# Shaping a minibinder against cystatin B2

Our target is cystatin B2 from calyptrate flies, possibly a single domain of the protein: MTEEIQQRRPIRPGGRTPITDLTDVEVTLNKSLLKLAAGEGPTFKIANIHSATKQIVCGSRTEINADLTNGVGETKEYRVIIWSQPWLPDGIQVTFQCEGEPEIVRKHSP

Our starting design is a helical minibinder of 83 residues: SNYSPEEEADLAEAGFTPKNMAIMLRAMRKAAKRKRVSKRTLSNYEELLENGRIWLDYYPDNKYLQEFVSEAERLIKIIRKKV

Predicted structure:
């Protein structure tokens, strides 16, 4: 008998997995929004978080689908990507994507 | 290393390049030399080690990941004593 020494191949880690505790996602996003508003902007407030996913990467990378309200009171749906590499001086990268608008990429300190 | 283009692309997308892993280990070595390290800093390094282990399990023959995981385990053990 050929011994079954083969392990099943692990699932490729690069996929996105749902985050079920959106409270922690909201805290994380708020921290970034406050830091950006105090700096270069944009200025957003969270109106609602619809969903979030996590990737297995160097650091932490979270994709958030959320309704964000801008400084003039308009609320739009954004995909927000937060990639945290806290060993880097400006190691938190935040990307805002909204249909029909240019992508915004910002960095701030951990 | 003669790893496939797919392995190199996967690890680069995930940020586990040899250059980044060297930067991460340098940061951990600096933290290991401090008198005190915050719980947040330790938590960040523990998550980084966990993610490195997951990628190493998927690509177990990758020498850079092997070295990274081995050295990060050693350094985090030291860092835990400083929290």
């Amino acid at each position: 008998m050929t011994e079954e020494i083969q392990q099943r191949r692990p699932i490729r880690p690069g996929g996105r997995t749902p985050i079920t505790d959106l409270t922690d996602v909201e805290v994380t996003l708020n921290k970034s929004l406050l830091k950006l508003a105090a700096g270069e902007g944009p200025t957003f407030k969270i109106a609602n978080i619809h969903s979030a996913t996590k990737q297995i990467v160097c650091g932490s990378r979270t994709e958030i689908n959320a309704d964000l309200t801008n400084g003039v009171g308009e609320t739009k749906e954004y995909r927000v990507i937060i990639w945290s590499q806290p060993w880097l001086p400006d190691g938190i990268q935040v990307t805002f994507q909204c249909e029909g608008e240019p992508e915004i990429v910002r960095k701030h300190s951990p | 290393s003669n790893y496939s283009p797919e392995e190199e692309a996967d690890l680069a997308e995930a940020g586990f390049t040899p250059k980044n892993m060297a930067i991460m280990l340098r940061a951990m070595r600096k933290a290991a030399k401090r008198k005190r390290v915050s719980k947040r800093t330790l938590s960040n390094y523990e998550e980084l080690l966990e993610n490195g282990r997951i990628w190493l399990d998927y690509y177990p023959d990758n020498k850079y990941l092997q070295e990274f995981v081995s050295e990060a385990e050693r350094l985090i053990k030291i860092i835990r004593k400083k929290v």

The site has three main parts: the target's N-terminal stretch from Pro10 to Gly14, a loop from Ile56 to Gly59 with Arg61 just beyond, and a second loop around Trp87. The binder meets them with its first three helices and the loop after helix 1.

Every structure and outcome here is a computational prediction, judged at the interface rather than measured. Each step changes the binder and compares the result with the working design, the best so far.

## Around the target's two loops

We begin in helix 3 with p.Tyr45Phe, where the tyrosine only grazes the target's Trp87. The variant scores below the starting design and is set aside. It has no reliable pose, and so faint a contact does not explain why losing a hydroxyl matters.

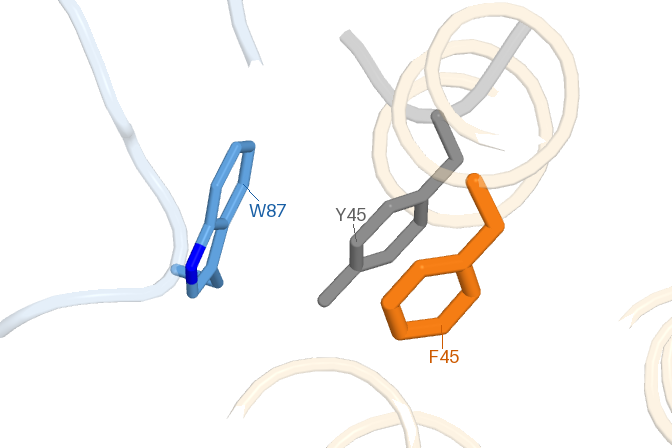
The change p.Tyr45Phe beside Trp87, with the old side chain gray, the new one orange and the target's residues blue. Only one of the repeated predictions is pictured each time, with dashes for its possible hydrogen bonds; the discussion ignores those that don't recur across predictions.

Next is p.Gly15Phe/p.Phe16Tyr, in the loop after helix 1. Gly15 brushes the target's Cys58 and Trp83, while Phe16 rests on Val57 and Cys58. The pair ranks lower, with its placement uncertain. Replacing a flexible glycine with a ring may strain the loop, though this step cannot separate the changes.

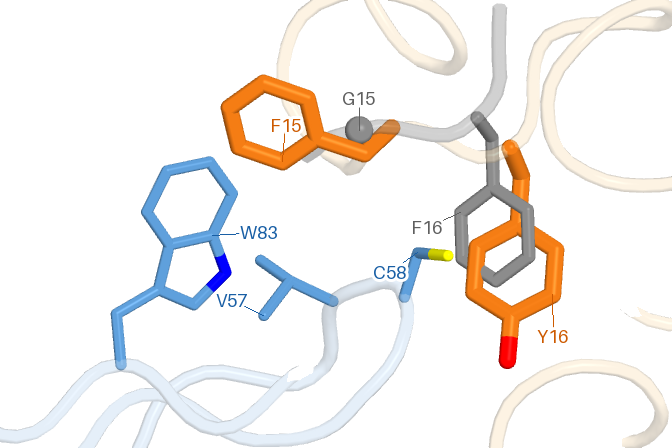
The changes p.Gly15Phe/p.Phe16Tyr near the target's Val57, Cys58 and Trp83.

## Helix 3 and the N-terminal stretch

Now consider p.Leu48Ala/p.Trp55Tyr. Leu48 lies against the target's Cys58 and Trp87; Trp55 covers Pro13 and Gly14 and hydrogen-bonds to the Ile56 backbone. This is a predicted gain, and the pair enters the working design.

Ala48 touches only Trp87, while Tyr55 packs against Pro13 and Ile56 and keeps the hydrogen bond. The binder's Glu6 gains a salt bridge to the target's Arg12, and its Asn20 gains hydrogen bonds to Gln85 and Trp87. Smaller side chains may let the helices settle better, but neither change can claim the credit alone.

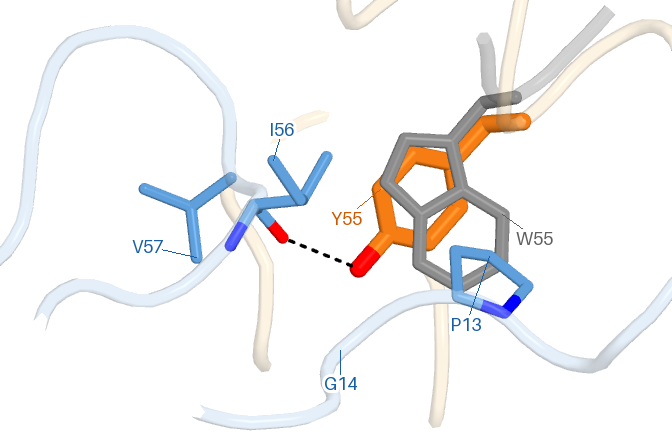
The change p.Trp55Tyr among the target's Pro13, Gly14, Ile56 and Val57.

With p.Tyr58Val, we replace a ring that lies along the target from Pro10 through Pro13. Computed binding goes down, so tyrosine stays. Valine reaches only Pro13, and the binder's Glu6 loses its salt bridge. A short, branched side chain seems unable to cover this extended stretch.

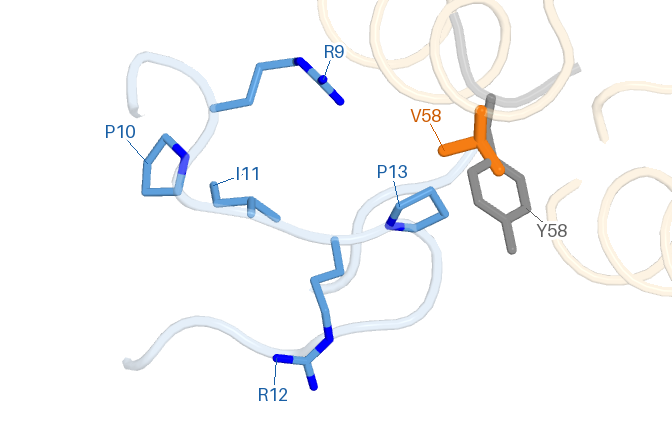
The change p.Tyr58Val beside the target's Arg9 through Pro13.

## Helices 1 and 2 against the loops

Take p.Glu13Asp/p.Phe16Ala. Glu13 makes a salt bridge and a backbone hydrogen bond with the target's Arg61, and Phe16 covers Val57 and Cys58. The variant scores far below the working design, and no dependable pose emerges. A shorter acid may miss the arginine, and alanine offers little hydrophobic cover; either could be responsible.

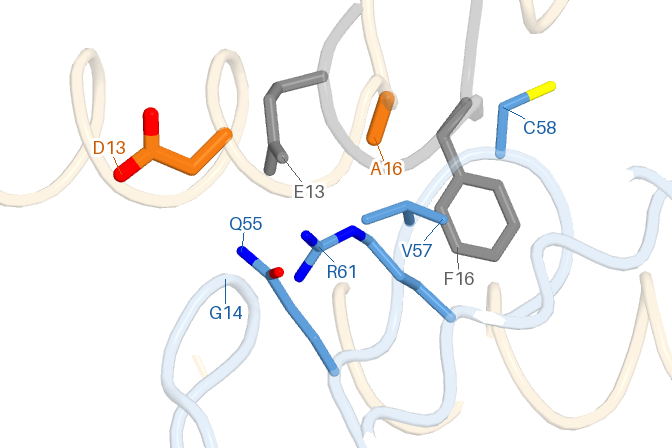
The changes p.Glu13Asp/p.Phe16Ala near the target's Val57, Cys58 and Arg61.

In helix 2, p.Met24Ala trims a side chain touching the target's Cys58 and Trp87. The ranking hardly moves, and we keep methionine. Alanine still meets Trp87, although the Cys58 contact and the binder's Glu6 salt bridge disappear. Apparently methionine's reach adds little.

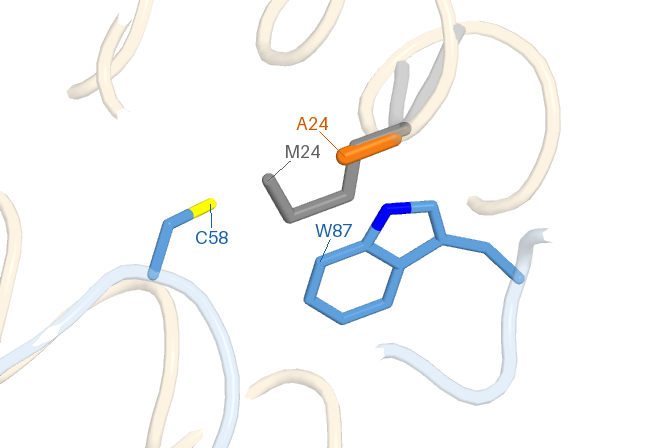
The change p.Met24Ala beside the target's Cys58 and Trp87.

One turn along comes p.Ala27Tyr, at an alanine that scarcely reaches the target's Trp87. The variant ranks higher and becomes the working design. Tyr27 packs against Trp87 and Leu88, and the binder's Tyr45 now settles on Trp87 too. The added ring probably buries more of this hydrophobic loop, outweighing losses that include the bond from the binder's Asn20 to Trp87.

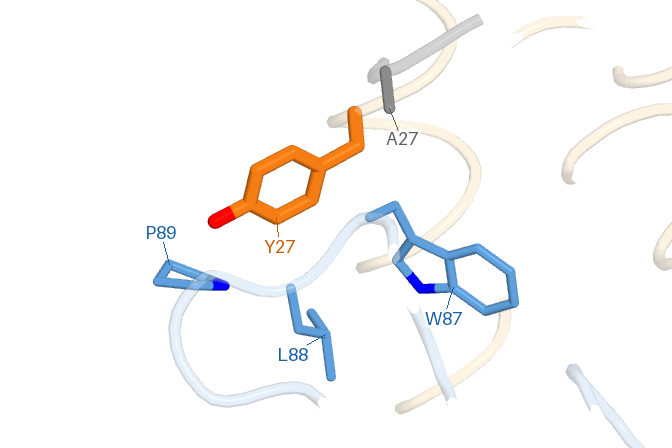
The change p.Ala27Tyr beside the target's Trp87, Leu88 and Pro89.

We then try p.Phe16Tyr alone, on the ring over the target's Val57 and Cys58. It scores about level and is not kept. Tyrosine preserves both contacts, though the binder's Asn51 loses a hydrogen bond to Gly59. That tolerance points toward p.Gly15Phe as the trouble in the earlier pair, although the background has since changed.

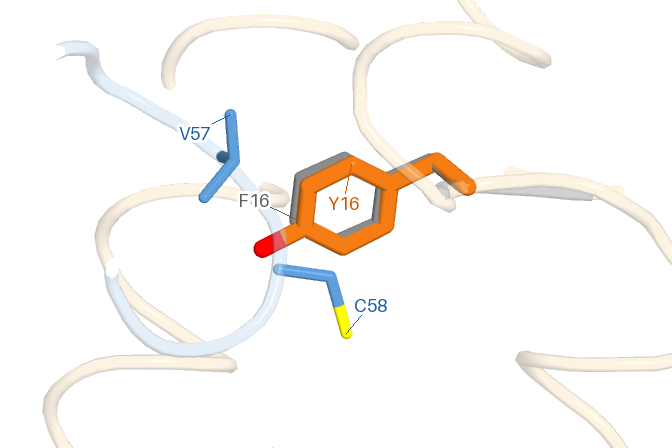
The change p.Phe16Tyr over the target's Val57 and Cys58.

The next step is p.Asn44Asp/p.Ile79Met. Asn44, in helix 3, leans on the target's Pro86; Ile79, in helix 4, has no lasting contact with the target. Computed binding goes up, and both are carried forward. Asp44 still leans on Pro86 and Met79 remains out of contact, so the contacts do not tell us why, or which change matters.

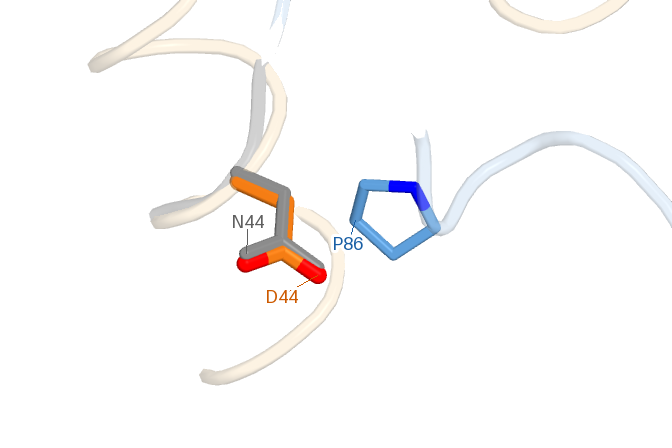
The change p.Asn44Asp beside the target's Pro86.

Back in the binder's loop, p.Phe16Gln puts an amide in place of the ring on the target's Val57 and Cys58. The result is a large predicted loss, without a trustworthy pose. Since tyrosine is tolerated, this patch likely needs a broad nonpolar face, which glutamine lacks.

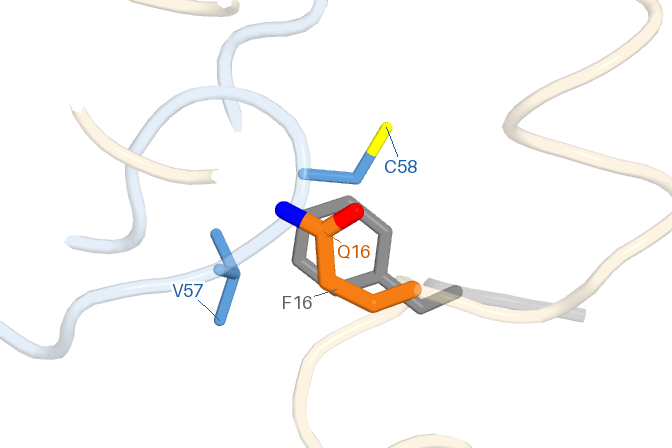
The change p.Phe16Gln near the target's Val57 and Cys58.

Now p.Met24Leu revisits the methionine touching the target's Cys58 and Trp87. It scores above the working design, and we adopt it. Leucine contacts only Trp87, and the binder's Tyr27 gives up a contact with Pro89. Perhaps leucine fits the tryptophan more snugly than flexible methionine or tiny alanine.

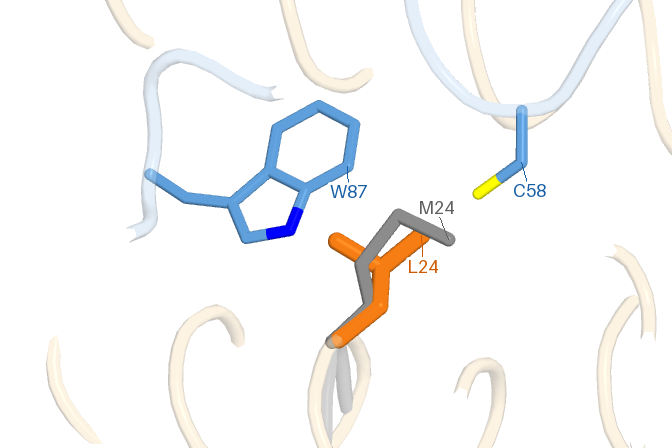
The change p.Met24Leu beside the target's Cys58 and Trp87.

With p.Leu24Phe, that leucine against the target's Trp87 becomes aromatic. This is expected to hurt badly, so leucine stays. Phenylalanine touches both Cys58 and Trp87, and the binder's Tyr27 regains Pro89, so lost contacts are not the explanation. The rigid ring may simply crowd this space.

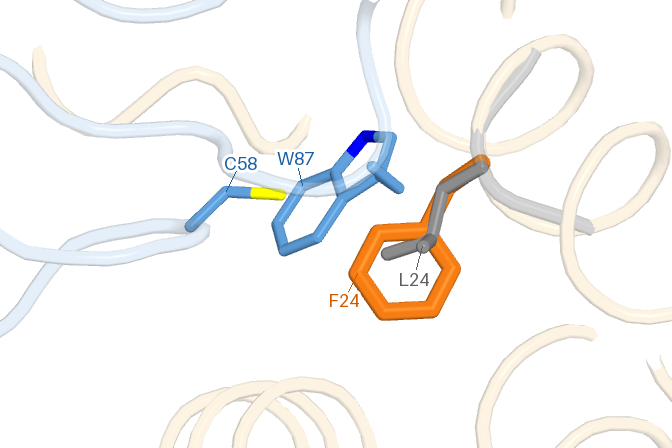
The change p.Leu24Phe beside the target's Cys58 and Trp87.

## Helix 3 across the site

Consider p.Asn51Trp. The asparagine packs against the target's Ile56 and hydrogen-bonds to the Val57 backbone. The variant ranks far lower and cannot be placed with confidence. An indole is probably too bulky to reproduce that close approach to the backbone.

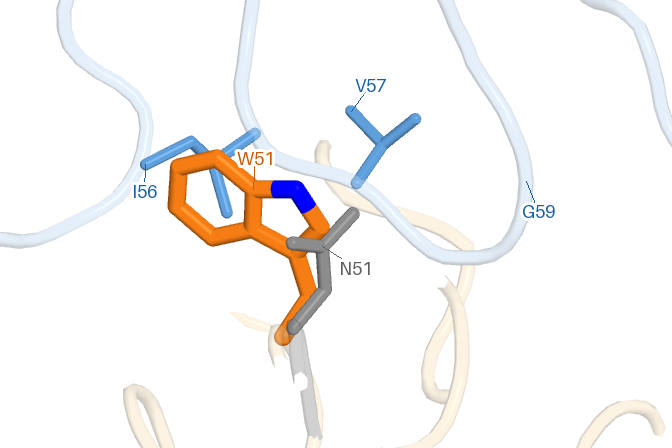
The change p.Asn51Trp, laid onto the earlier design's pose, near the target's Ile56, Val57 and Gly59.

In p.Tyr27Ala/p.Asn51Gln, we remove the ring on the target's Trp87 and Leu88 and lengthen the amide at Ile56 and Val57. Computed binding goes down sharply, and the pair is dropped.

Gln51 packs against Ile56 and Val57 and bonds to the Val57 and Gly59 backbone, but Ala27 only skims Trp87, and the binder's Tyr55 loses a hydrogen bond to Gly14. Undoing the earlier gain at position 27 likely contributes; glutamine's own effect remains unknown.

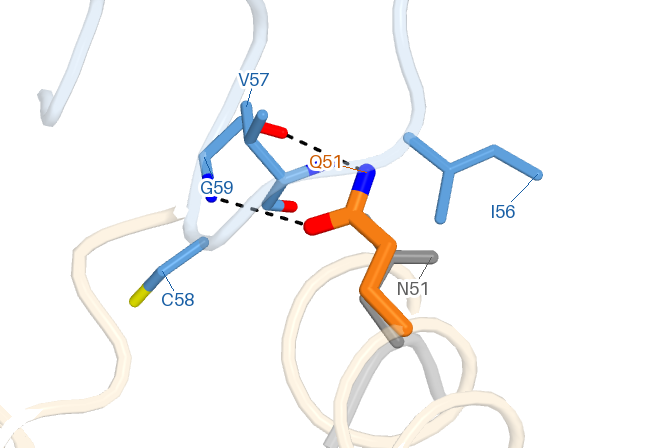
The change p.Asn51Gln beside the target's Ile56 through Gly59.

The change p.Asp44Glu lengthens the acid resting on the target's Pro86. There is no clear predicted gain or loss, and aspartate stays. Glutamate makes the same contact, suggesting that exact length matters little here.

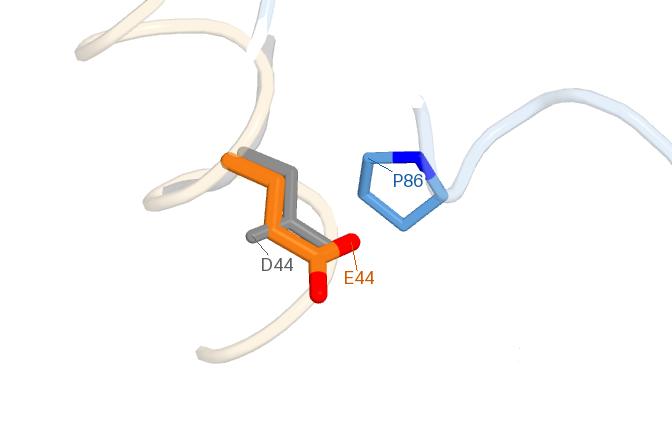
The change p.Asp44Glu beside the target's Pro86.

We return to p.Tyr45Phe, with the tyrosine now packed against the target's Trp87. It ranks about the same and is not adopted. Phenylalanine keeps the contact, so the hydroxyl appears dispensable in this setting. The same change scored below the starting design, a reminder that a result can depend on the surrounding residues.

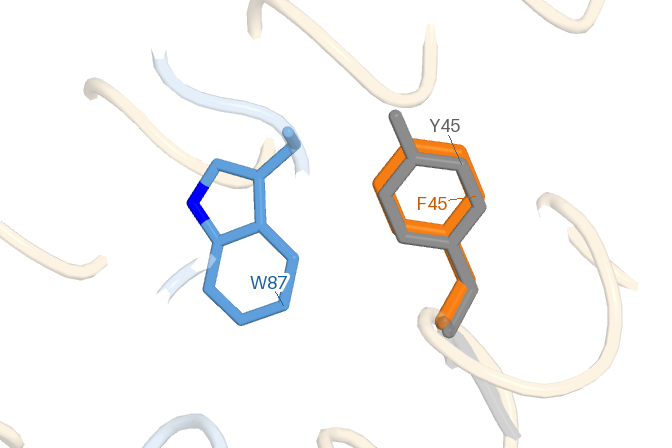
The change p.Tyr45Phe against the target's Trp87.

Next, p.Tyr58Phe removes the hydroxyl from the ring spanning the target's Pro10 through Pro13. Computed binding is essentially unchanged, and we retain tyrosine. Phenylalanine covers the same stretch. Taken with the valine result, this suggests that the ring does the work.

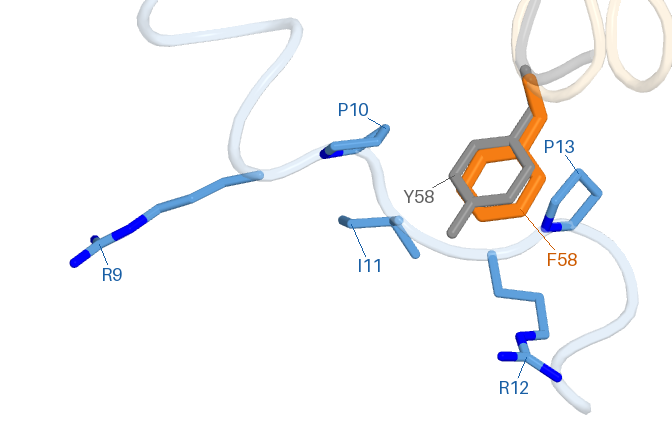
The change p.Tyr58Phe along the target's Arg9 through Pro13.

## Facing Arg12 and Trp87

Now take p.Glu6Leu/p.Leu24Arg. Glu6, in helix 1, packs against the target's Arg12 and forms a salt bridge with it; Leu24 sits on Trp87. The pair scores far below the working design, with no convincing pose. Leucine cannot make a salt bridge, and arginine brings a charge into nonpolar packing. Both are plausible causes, and we cannot divide the blame.

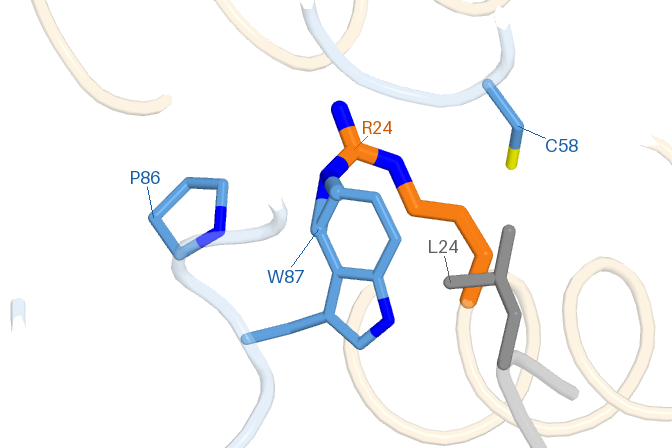
The change p.Leu24Arg near the target's Cys58, Pro86 and Trp87.

With p.Leu24Ser/p.Ala48Gly, we shrink two side chains that rest on the target's Trp87. This is a predicted loss, and neither is kept. Ser24 still touches Trp87 and adds a hydrogen bond, but Gly48 hardly reaches it. The new bond may not repay the lost nonpolar surface, and glycine may also loosen helix 3.

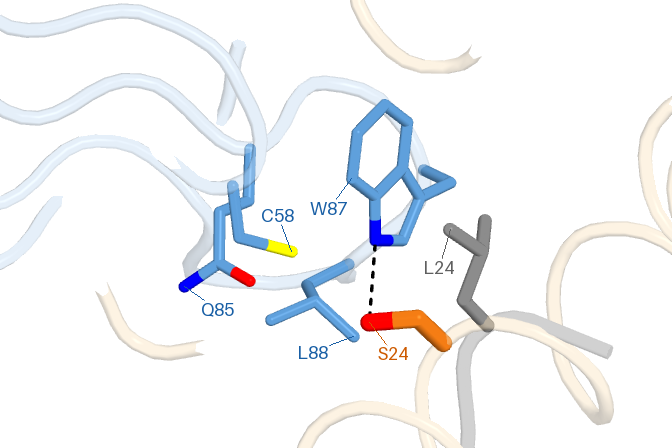
The change p.Leu24Ser among the target's Cys58, Gln85, Trp87 and Leu88.

## The interface as a whole

The best design carries p.Met24Leu/p.Ala27Tyr/p.Asn44Asp/p.Leu48Ala/p.Trp55Tyr/p.Ile79Met. It ranks far higher than the start, and its interface is predicted with confidence.

Here is its sequence: SNYSPEEEADLAEAGFTPKNMAILLRYMRKAAKRKRVSKRTLSDYEEALENGRIYLDYYPDNKYLQEFVSEAERLIKIMRKKV

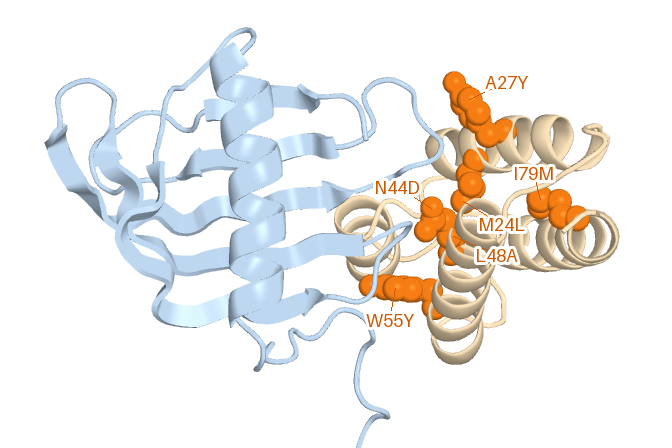
The whole final complex, with the target pale blue, the binder pale orange and the side chains that differ from the start as orange spheres.

So what does this target want? Around its Trp87, the predictions favor fitted, largely nonpolar packing: leucine at binder position 24, tyrosine at 27 and an aromatic ring at 45. Alanine at 48 completes that group, though it is never tested alone. Either acid serves at 44, beside the target's Pro86.

At the target's Ile56 to Cys58, the predictions favor an aromatic ring at binder position 16 and the compact Asn51, with the binder's Ala14 making a backbone hydrogen bond to Cys58. The binder's Tyr55 links this loop to the N-terminal stretch, which needs a ring at binder position 58. The binder's Glu6 and Asp10 pair with the target's Arg12, and its Glu13 with Arg61, although none of these acids is changed in isolation.

The predictions argue against glutamine at binder position 16, phenylalanine at 24, tryptophan at 51 and valine at 58. From paired changes, they also suggest caution with bulk at 15, polar or charged residues at 24 and glycine at 48. Throughout, they favor a side chain that fits its space over one that merely touches more of the target.